# A nanobody against a Hyphomicrobiales calcium-binding protein

Target calcium-binding protein: MLDKDNDATVDIAEAKQAGAAVFDRLDLDKDGTLDIDELSGRLTKEELEAGNPGHKETLTKDQYLAIVDLRFKGVDSSHDQKLDIQELSSPSGESLVKLIVYRILI

Starting nanobody, numbered sequentially along the chain: QVQLQESGGGLVQAGGSLRLSCAASGRTLLIDTVGWFRQAPGKEREFVATIITPLNMTYYTDSVKGRFTISRDNAKNTVYLQMNSLKPDDTAVYYCAAGRLDFRSLRRSGGYDYWGQGTQVTVSS

A model of the two together, with the target as the first chain:
């Protein structure tokens, strides 16, 4: 668990870029939105609705990245806009990782 | 499935440099991490370095910090290990390994599902 390589970090821009790539991979029909099924468990229905002011059942890319930004800031306890492996491996960090690292069911 | 092929090993004098390559093919979307391990004669396989590819985060065992650099070329699905200031103790077969991200297993062989065949690095004094 303890990360001996504390100099390895990700910043908010890198996290948002990674999140954008995940969004694009999940948007199979290329309509610019993701619904609860396309999200594949990355957000709960409640979280999806909270991230969408219109309470629609889909998210745009900008809305998805706003959630990434919010979660990044919530994990960044040092407030230096960088996250290390320890922060990313925490429970709150894992919630962010679900949005920025693409995973497929095998 | 994923196939990994190492290259770039060889014989080099102490103080020299080598660059190892690990080319990935197949279902490369199944991998989030690419790491290097090494095994010297009579010793257990040990962790050297890893890169968490979607995040470009790198991480090294202490004995190689400052001398080795792991990097990737996204266009070629290739990860590199640049090895500088080589020492006889770096002599080993170097293995490329890949898998899904698990922060608890980054340094462990068991955290990696796919393995290359290895490339020999020999550092003479």
């Amino acid at each position: 668990m303890l990360d001996k390589d504390n100099d390895a970090t990700v910043d908010i821009a890198e996290a948002k870029q990674a999140g954008a790539a995940v969004f694009d991979r999940l948007d199979l029909d290329k309509d610019g939105t993701l619904d609860i099924d396309e999200l594949s468990g990355r957000l709960t229905k409640e979280e999806l609705e909270a991230g969408n002011p219109g309470h629609k059942e889909t998210l745009t890319k900008d809305q998805y990245l706003a959630i990434v930004d919010l979660r990044f800031k919530g994990v960044d306890s040092s407030h230096d806009q960088k996250l290390d492996i320890q922060e990313l491996s925490s429970p709150s960090g894992e919630s962010l990782v679900k949005l920025i690292v693409y995973r497929i069911l095998i | 499935q994923v196939q990994l092929q190492e290259s770039g090993g060889g014989l080099v004098q102490a103080g020299g440099s080598l660059r190892l390559s690990c080319a990935a093919s197949g279902r490369t979307l199944l991998i989030d991490t690419v790491g290097w391990f090494r095994q010297a004669p009579g010793k257990e396989r040990e962790f050297v370095a890893t890169i968490i590819t979607p995040l470009n985060m790198t991480y090294y065992t202490d004995s190689v910090k400052g001398r080795f650099t792991i990097s990737r070329d996204n266009a070629k699905n290739t990860v590199y290990l640049q090895m500088n200031s080589l020492k006889p103790d770096d002599t080993a077969v170097y293995y490329c390994a890949a898998g899904r991200l698990d922060f608890r297993s980054l340094r462990r062989s068991g955290g990696y599902d796919y393995w290359g065949q290895g490339t020999q690095v020999t550092v003479s004094s």

Every structure and outcome here comes from computer prediction, not from measurement.

## The binder's CDR loops

Is combining Tyr59Lys in CDR2 with Leu101Phe and Leu106Met in CDR3 predicted to harm or help the complex? To harm it. Neither this design nor the starting one settles reliably on the target, so contacts offer no explanation, and the start remains the running best.

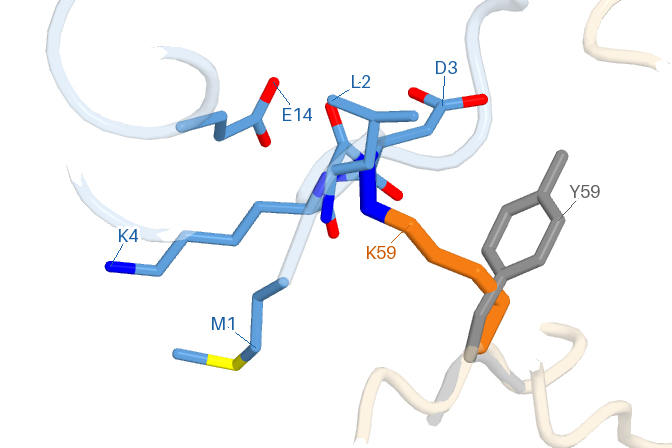
Tyr59Lys near target Met1 to Lys4 and Glu14, with the old binder laid onto the new pose (old side chain gray, new orange, target blue). Only one of the repeated predictions is pictured each time, with dashes for its possible hydrogen bonds; only those that persist from model to model count as bonds in the text.

Would Leu30Tyr in CDR1, with Leu101Phe and Phe103Leu in CDR3, leave predicted binding unaffected? No, it would drop. The pose stays uncertain, and the loss cannot be assigned to any one of these changes in side-chain size.

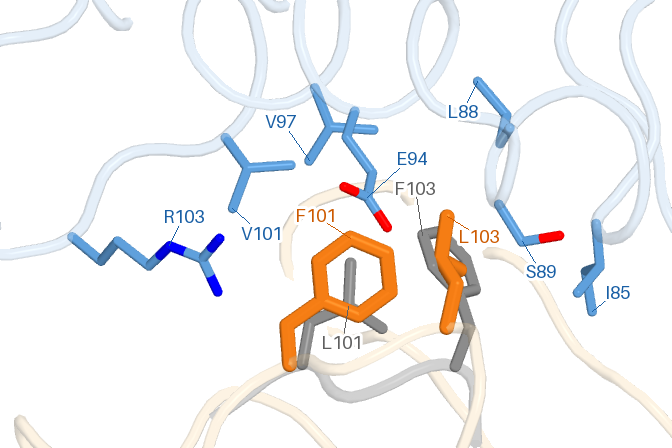
Phe103Leu and Leu101Phe with target Ile85, Leu88, Val97 and Val101.

Is the Leu29Ser variant expected to bind worse? Yes. A hydrophobic CDR1 side chain becomes small and polar, but with no dependable pose the cause is unclear.

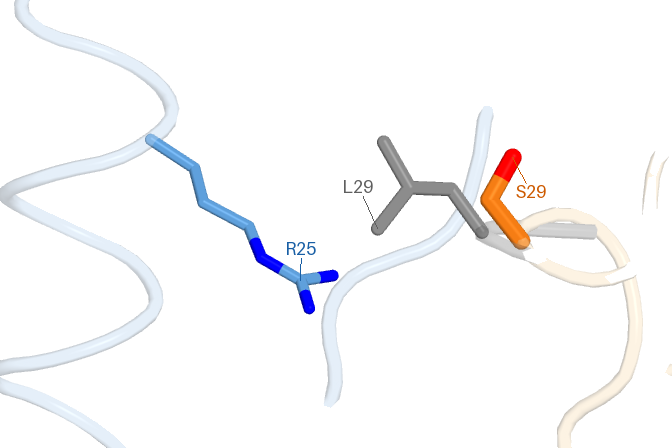
Leu29Ser with target Arg25.

Could you tell me whether Ser105Gly improves predicted affinity? It holds about steady. The new CDR3 glycine makes no consistent contact with the target, and the mutation is not kept.

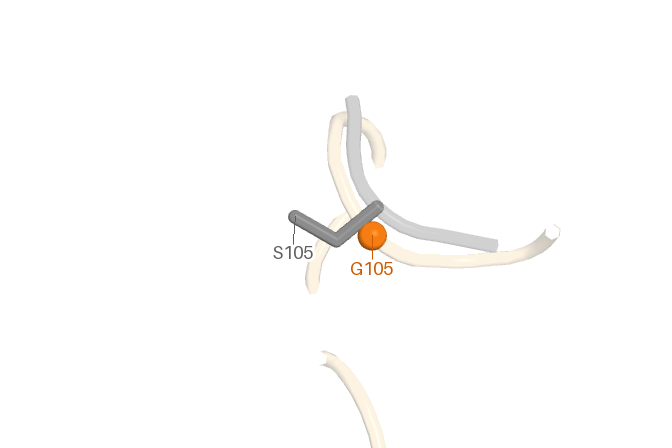
Ser105Gly, with no target residue close enough to draw.

Do Asp32Phe, Tyr59Lys and Leu101Tyr together weaken predicted binding? They do. CDR1 and CDR3 each gain an aromatic ring while CDR2 loses one, but the binder's placement remains too uncertain to say which matters.

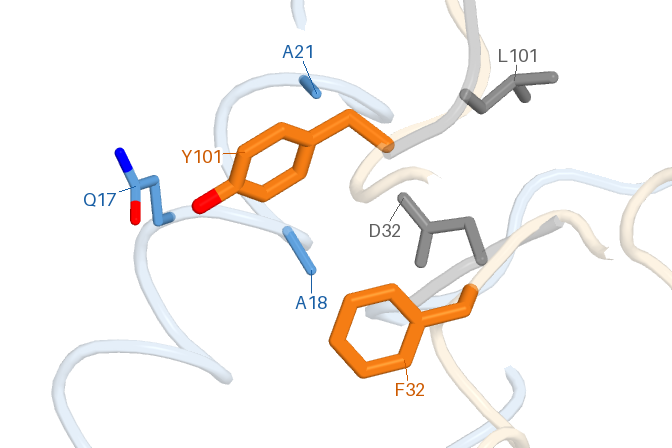
Leu101Tyr and Asp32Phe near target Gln17, Ala18 and Ala21, with the old binder laid onto the new pose.

What is the predicted effect of Leu106Val on binding? Negative. Valine shortens this CDR3 side chain, though no trustworthy pose shows what is lost.

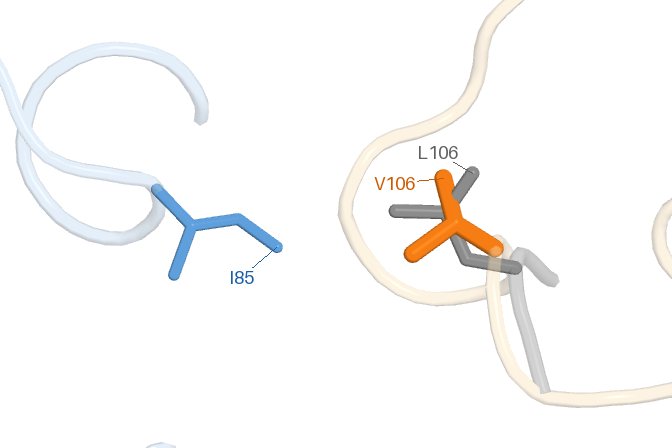
Leu106Val with target Ile85.

Is Arg107Asp harmful or helpful to the modelled complex? Helpful, and this design becomes the running best. The mutation reverses a charge in CDR3, yet the aspartate has no consistent target partner, so direct contacts do not explain the gain.

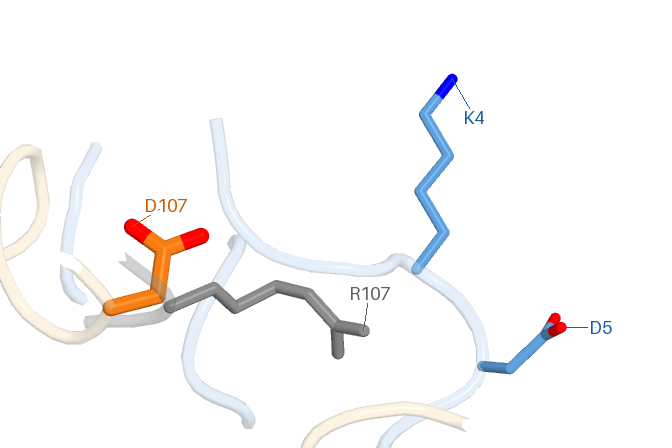
Arg107Asp with target Lys4 and Asp5.

Is it true that Asp32Glu would leave predicted binding unaffected? Yes, essentially. Both acids rest against target Val101 from CDR1, so the extra carbon finds no new partner. Binder Tyr59 picks up contact with target Ile85, but the running best keeps Asp32.

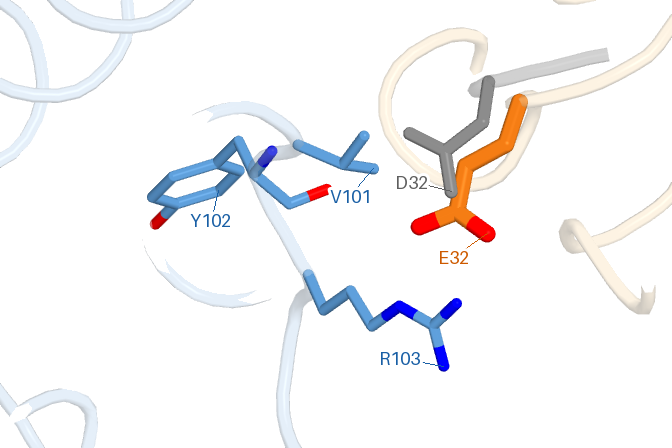
Asp32Glu with target Val101, Tyr102 and Arg103.

## Around target Ala8, Ile85 and Arg103

Is the Tyr59Pro variant going to bind worse in the prediction? No, better, and it becomes the running best. Tyrosine had no lasting contact, whereas proline packs against target Ala8 and Ile85. Its compact, nonpolar ring probably suits these aliphatic neighbours, outweighing the contacts lost between binder Asp32 and target Val101 and between binder Met57 and target Asp84.

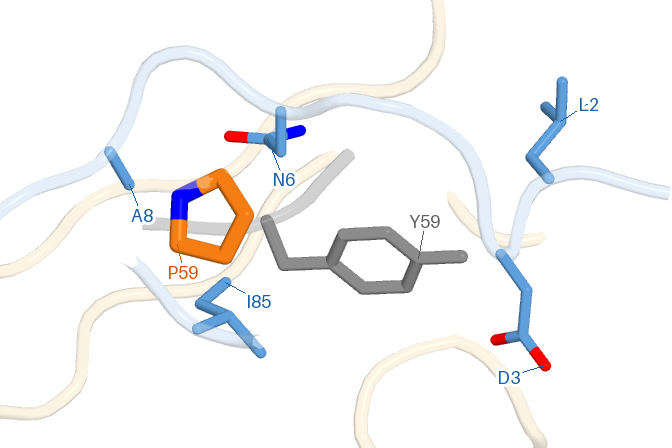
Tyr59Pro with target Leu2, Ala8 and Ile85.

Does Arg100Leu in CDR3 improve predicted affinity? No, it drops sharply. Binder Arg100 lies close to target Arg103, so removing a like charge might seem useful. But leucine only grazes that residue, and binder Tyr60 loses its backbone hydrogen bond to target Asn6. The long arginine may support the pose in a way that outweighs any repulsion.

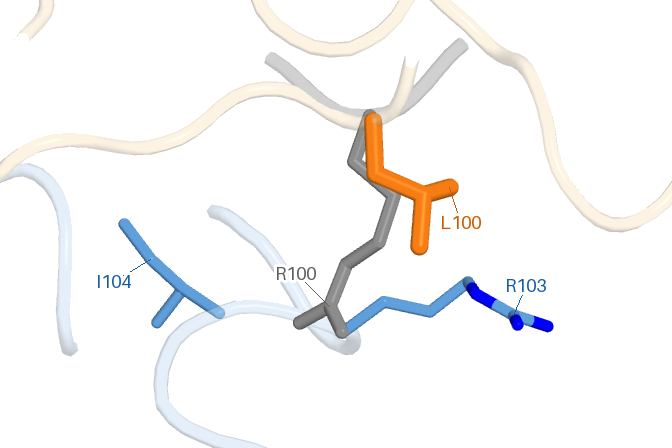
Arg100Leu with target Arg103 and Ile104.

Does Pro59Met weaken computed binding? It does. Methionine gives up the packing on target Ala8 and only brushes Ile85. Binder Met57 regains target Asp84, but two backbone hydrogen bonds disappear: binder Tyr60 to target Asn6, and binder Leu101 to target Arg103. This suggests that proline's shape and rigidity matter more than hydrophobicity alone.

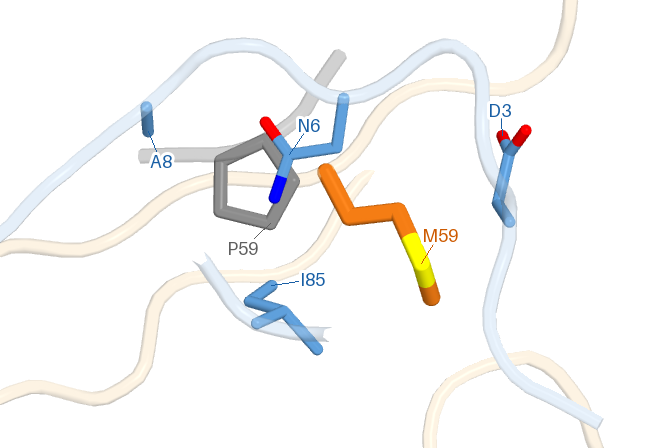
Pro59Met with target Asn6, Ala8 and Ile85.

What do Arg27Met, Met57Ile and Pro59Ser together do to predicted binding? The effect is strongly negative. CDR1 position 27 makes no stable contact either way. Ile57 keeps target Ala8 and Val10 but loses Thr9, Ile85 and Leu88, while Ser59 trades proline's packing for a hydrogen bond to the target's Asp3 backbone. The same two backbone bonds vanish again, despite new CDR1 contacts with target Arg25 and Val101. Thinner CDR2 packing is a plausible cause, though no mutation is isolated.

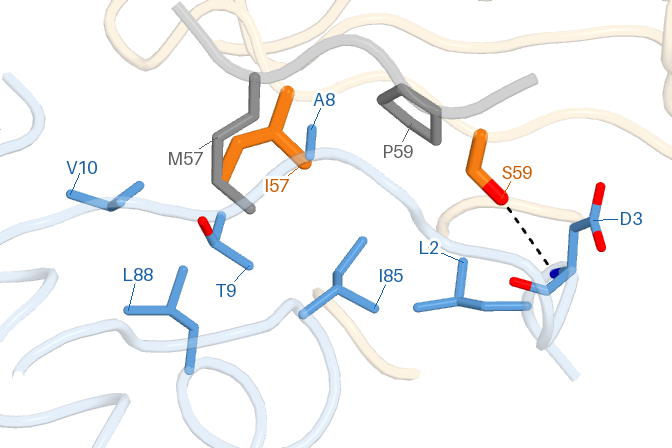
Met57Ile and Pro59Ser with target Asp3, Ala8, Val10, Ile85 and Leu88.

## Target Glu94 and the Val101 to Arg103 loop

Are Leu29Asp, Leu101Val and Arg104Lys together predicted to harm or help? They help, and all three enter the running best. In CDR3, Lys104 packs against target Ser89 and forms a salt bridge with Glu94, where arginine had no regular partner. Binder Val101 still touches target Val101 but loses leucine's backbone bond to Arg103, and position 29 shifts its faint contact from target Arg25 to Arg103. In CDR2, Leu55 gains target Val10 as Pro54 leaves target Val101. The salt bridge is an attractive explanation, but this design cannot apportion credit.

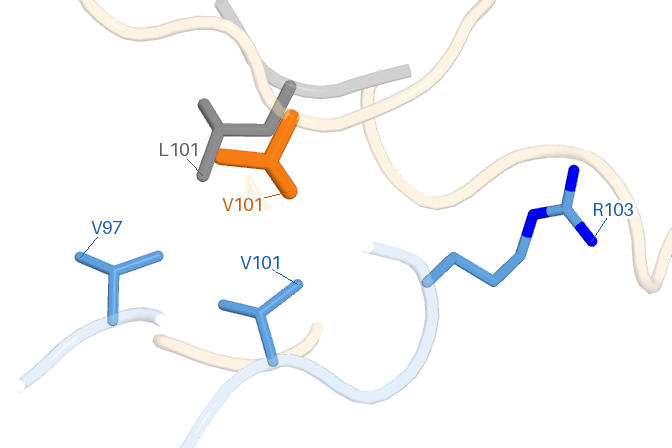
Leu101Val with target Val97, Val101 and Arg103.

Would Asp32Glu, made on this background, leave predicted binding unaffected? No, it would rise, giving a new running best. Aspartate only skims target Val101 and Arg103, while glutamate hydrogen-bonds to the backbone of Tyr102 and Arg103 and packs against Arg103. The mutation was neutral earlier, so the intervening changes have probably put this loop within reach of the longer acid.

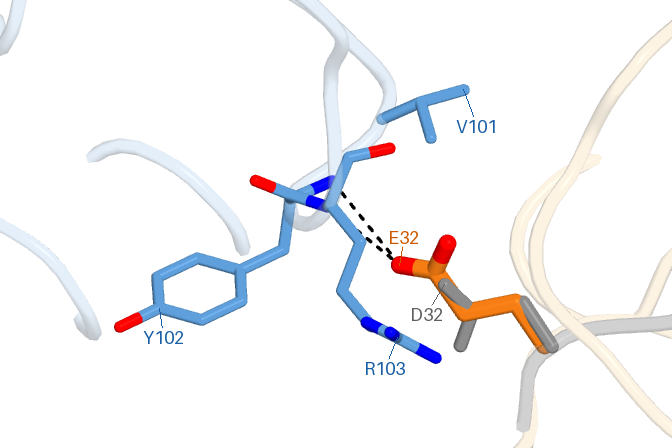
Asp32Glu with target Val101, Tyr102 and Arg103.

## CDR2 packing and the flanking CDR1 and CDR3 contacts

Is the Met57Leu variant expected to bind worse? Yes. Methionine lies across target Ala8, Thr9, Val10 and Leu88; leucine keeps the first two and gains Ile85, but loses Val10 and Leu88. As with isoleucine earlier, a branched side chain seems less able to span this patch.

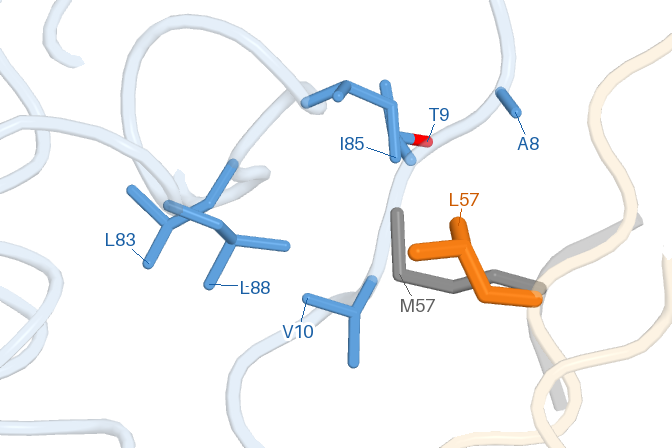
Met57Leu with target Ala8, Thr9, Val10, Ile85 and Leu88.

Might Glu32Arg improve predicted affinity? No, it falls steeply. Arginine keeps a hydrogen bond to the target's Tyr102 backbone and packs against Val101 and Tyr102, but it loses Arg103 and brings positive charge near target Arg25. Binder Leu30 and Arg100 also lose their hold on target Arg103, which new contacts elsewhere do not offset. These basic surroundings appear to suit an acid better.

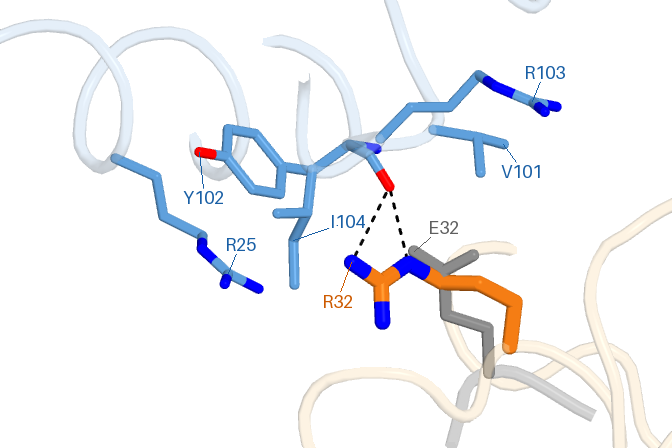
Glu32Arg with target Arg25, Val101, Tyr102 and Arg103.

Do Leu30Tyr, Pro54Val and Thr58His together weaken predicted binding? Yes, greatly. Leu30 packs against target Arg103 and bonds to it through its own backbone, whereas tyrosine merely grazes Ile104. CDR2 positions 54 and 58 touch the target only lightly, before and after. Target Arg103 also loses binder Arg100's packing and its backbone bond with Glu32, though it gains a salt bridge to Glu32 and a bond to binder Val101. This rearrangement may be costly, but the three mutations cannot be separated.

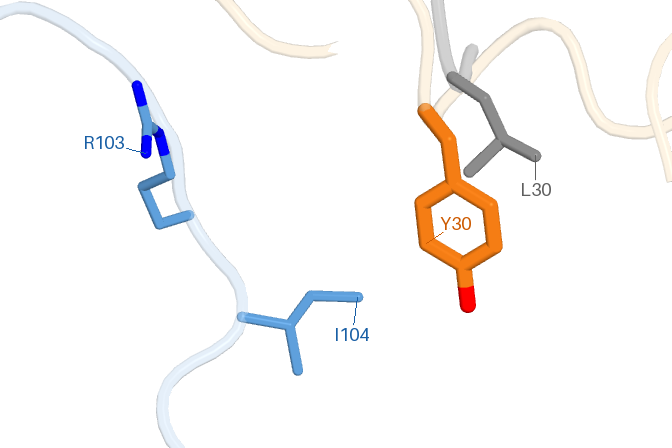
Leu30Tyr with target Arg103 and Ile104.

How does Lys104Arg affect predicted binding? Negatively. Arginine keeps the salt bridge to target Glu94 and adds a hydrogen bond to the Ser89 backbone, and further contacts appear elsewhere, including a salt bridge from binder Glu32 to target Arg25. The contacts do not explain the drop, but lysine is preferred even when both residues reach Glu94.

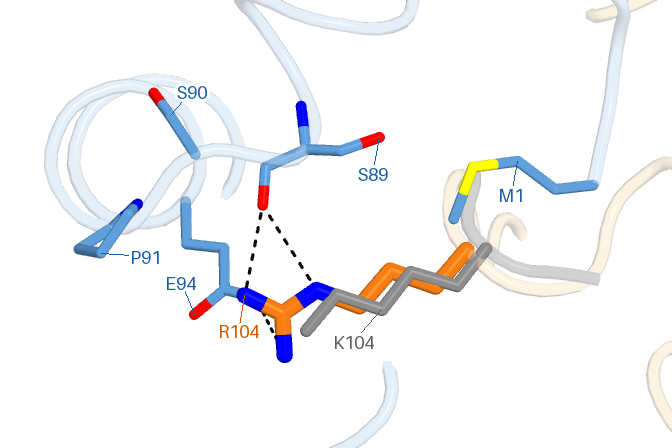
Lys104Arg with target Ser89 and Glu94.

Is Gly99His in CDR3 harmful or helpful to the modelled complex? Very harmful. Glycine lightly touches target Arg103, and with histidine the binder no longer takes up a reliable pose. The loop may need glycine's small size or backbone freedom.

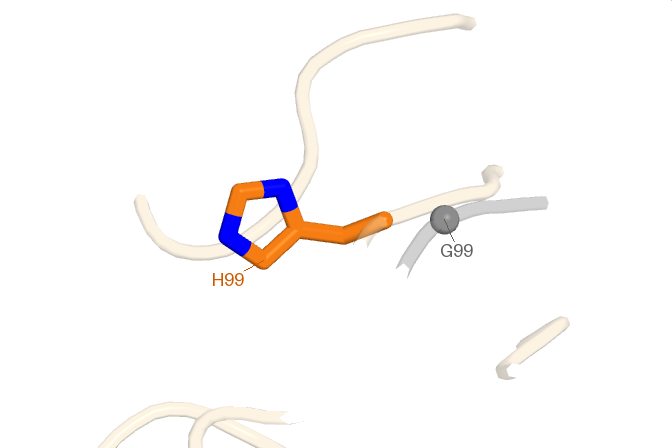
Gly99His, with no target residue close enough to draw.

## The whole interface

The best design overall carries Leu29Asp, Asp32Glu, Tyr59Pro, Leu101Val, Arg104Lys and Arg107Asp. It is predicted to bind far better than the start, with a confidently modelled interface.

Its sequence: QVQLQESGGGLVQAGGSLRLSCAASGRTDLIETVGWFRQAPGKEREFVATIITPLNMTPYTDSVKGRFTISRDNAKNTVYLQMNSLKPDDTAVYYCAAGRVDFKSLDRSGGYDYWGQGTQVTVSS

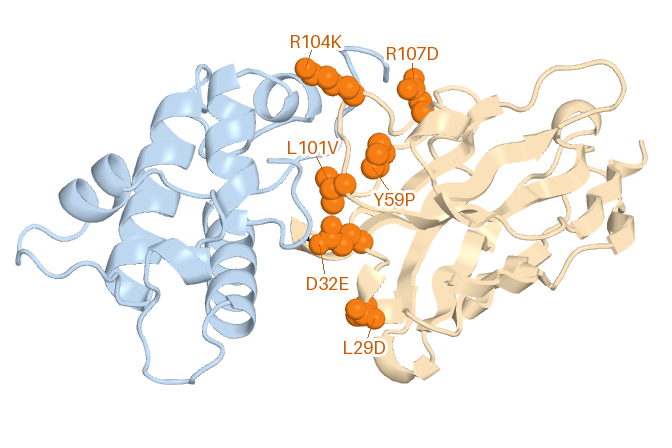
The final complex, target pale blue and binder pale orange, with side chains that differ from the start as orange spheres.

The predictions favor nonpolar cover for target Leu2, Ala8, Val10, Ile85, Leu88 and Val97. In the binder, that means flexible methionine at 57 and compact proline at 59, supported by Phe47, Leu55, Phe103 and Leu106, with Tyr60's backbone bonded to target Asn6.

At target Tyr102 and Arg103, they favor an acid long enough to reach the backbone, binder Glu32, with Leu30 and Arg100 packed against Arg103. They also favor lysine at binder 104 opposite target Glu94, and aspartate at 107, which in the final model bonds to the backbone of target Met1 and Leu2.

They disfavor branched residues at binder 57, methionine at 59, arginine at 32 or 104, histidine at 99 and leucine at 100. Neither adding contacts nor removing a like charge is enough on its own to improve predicted binding.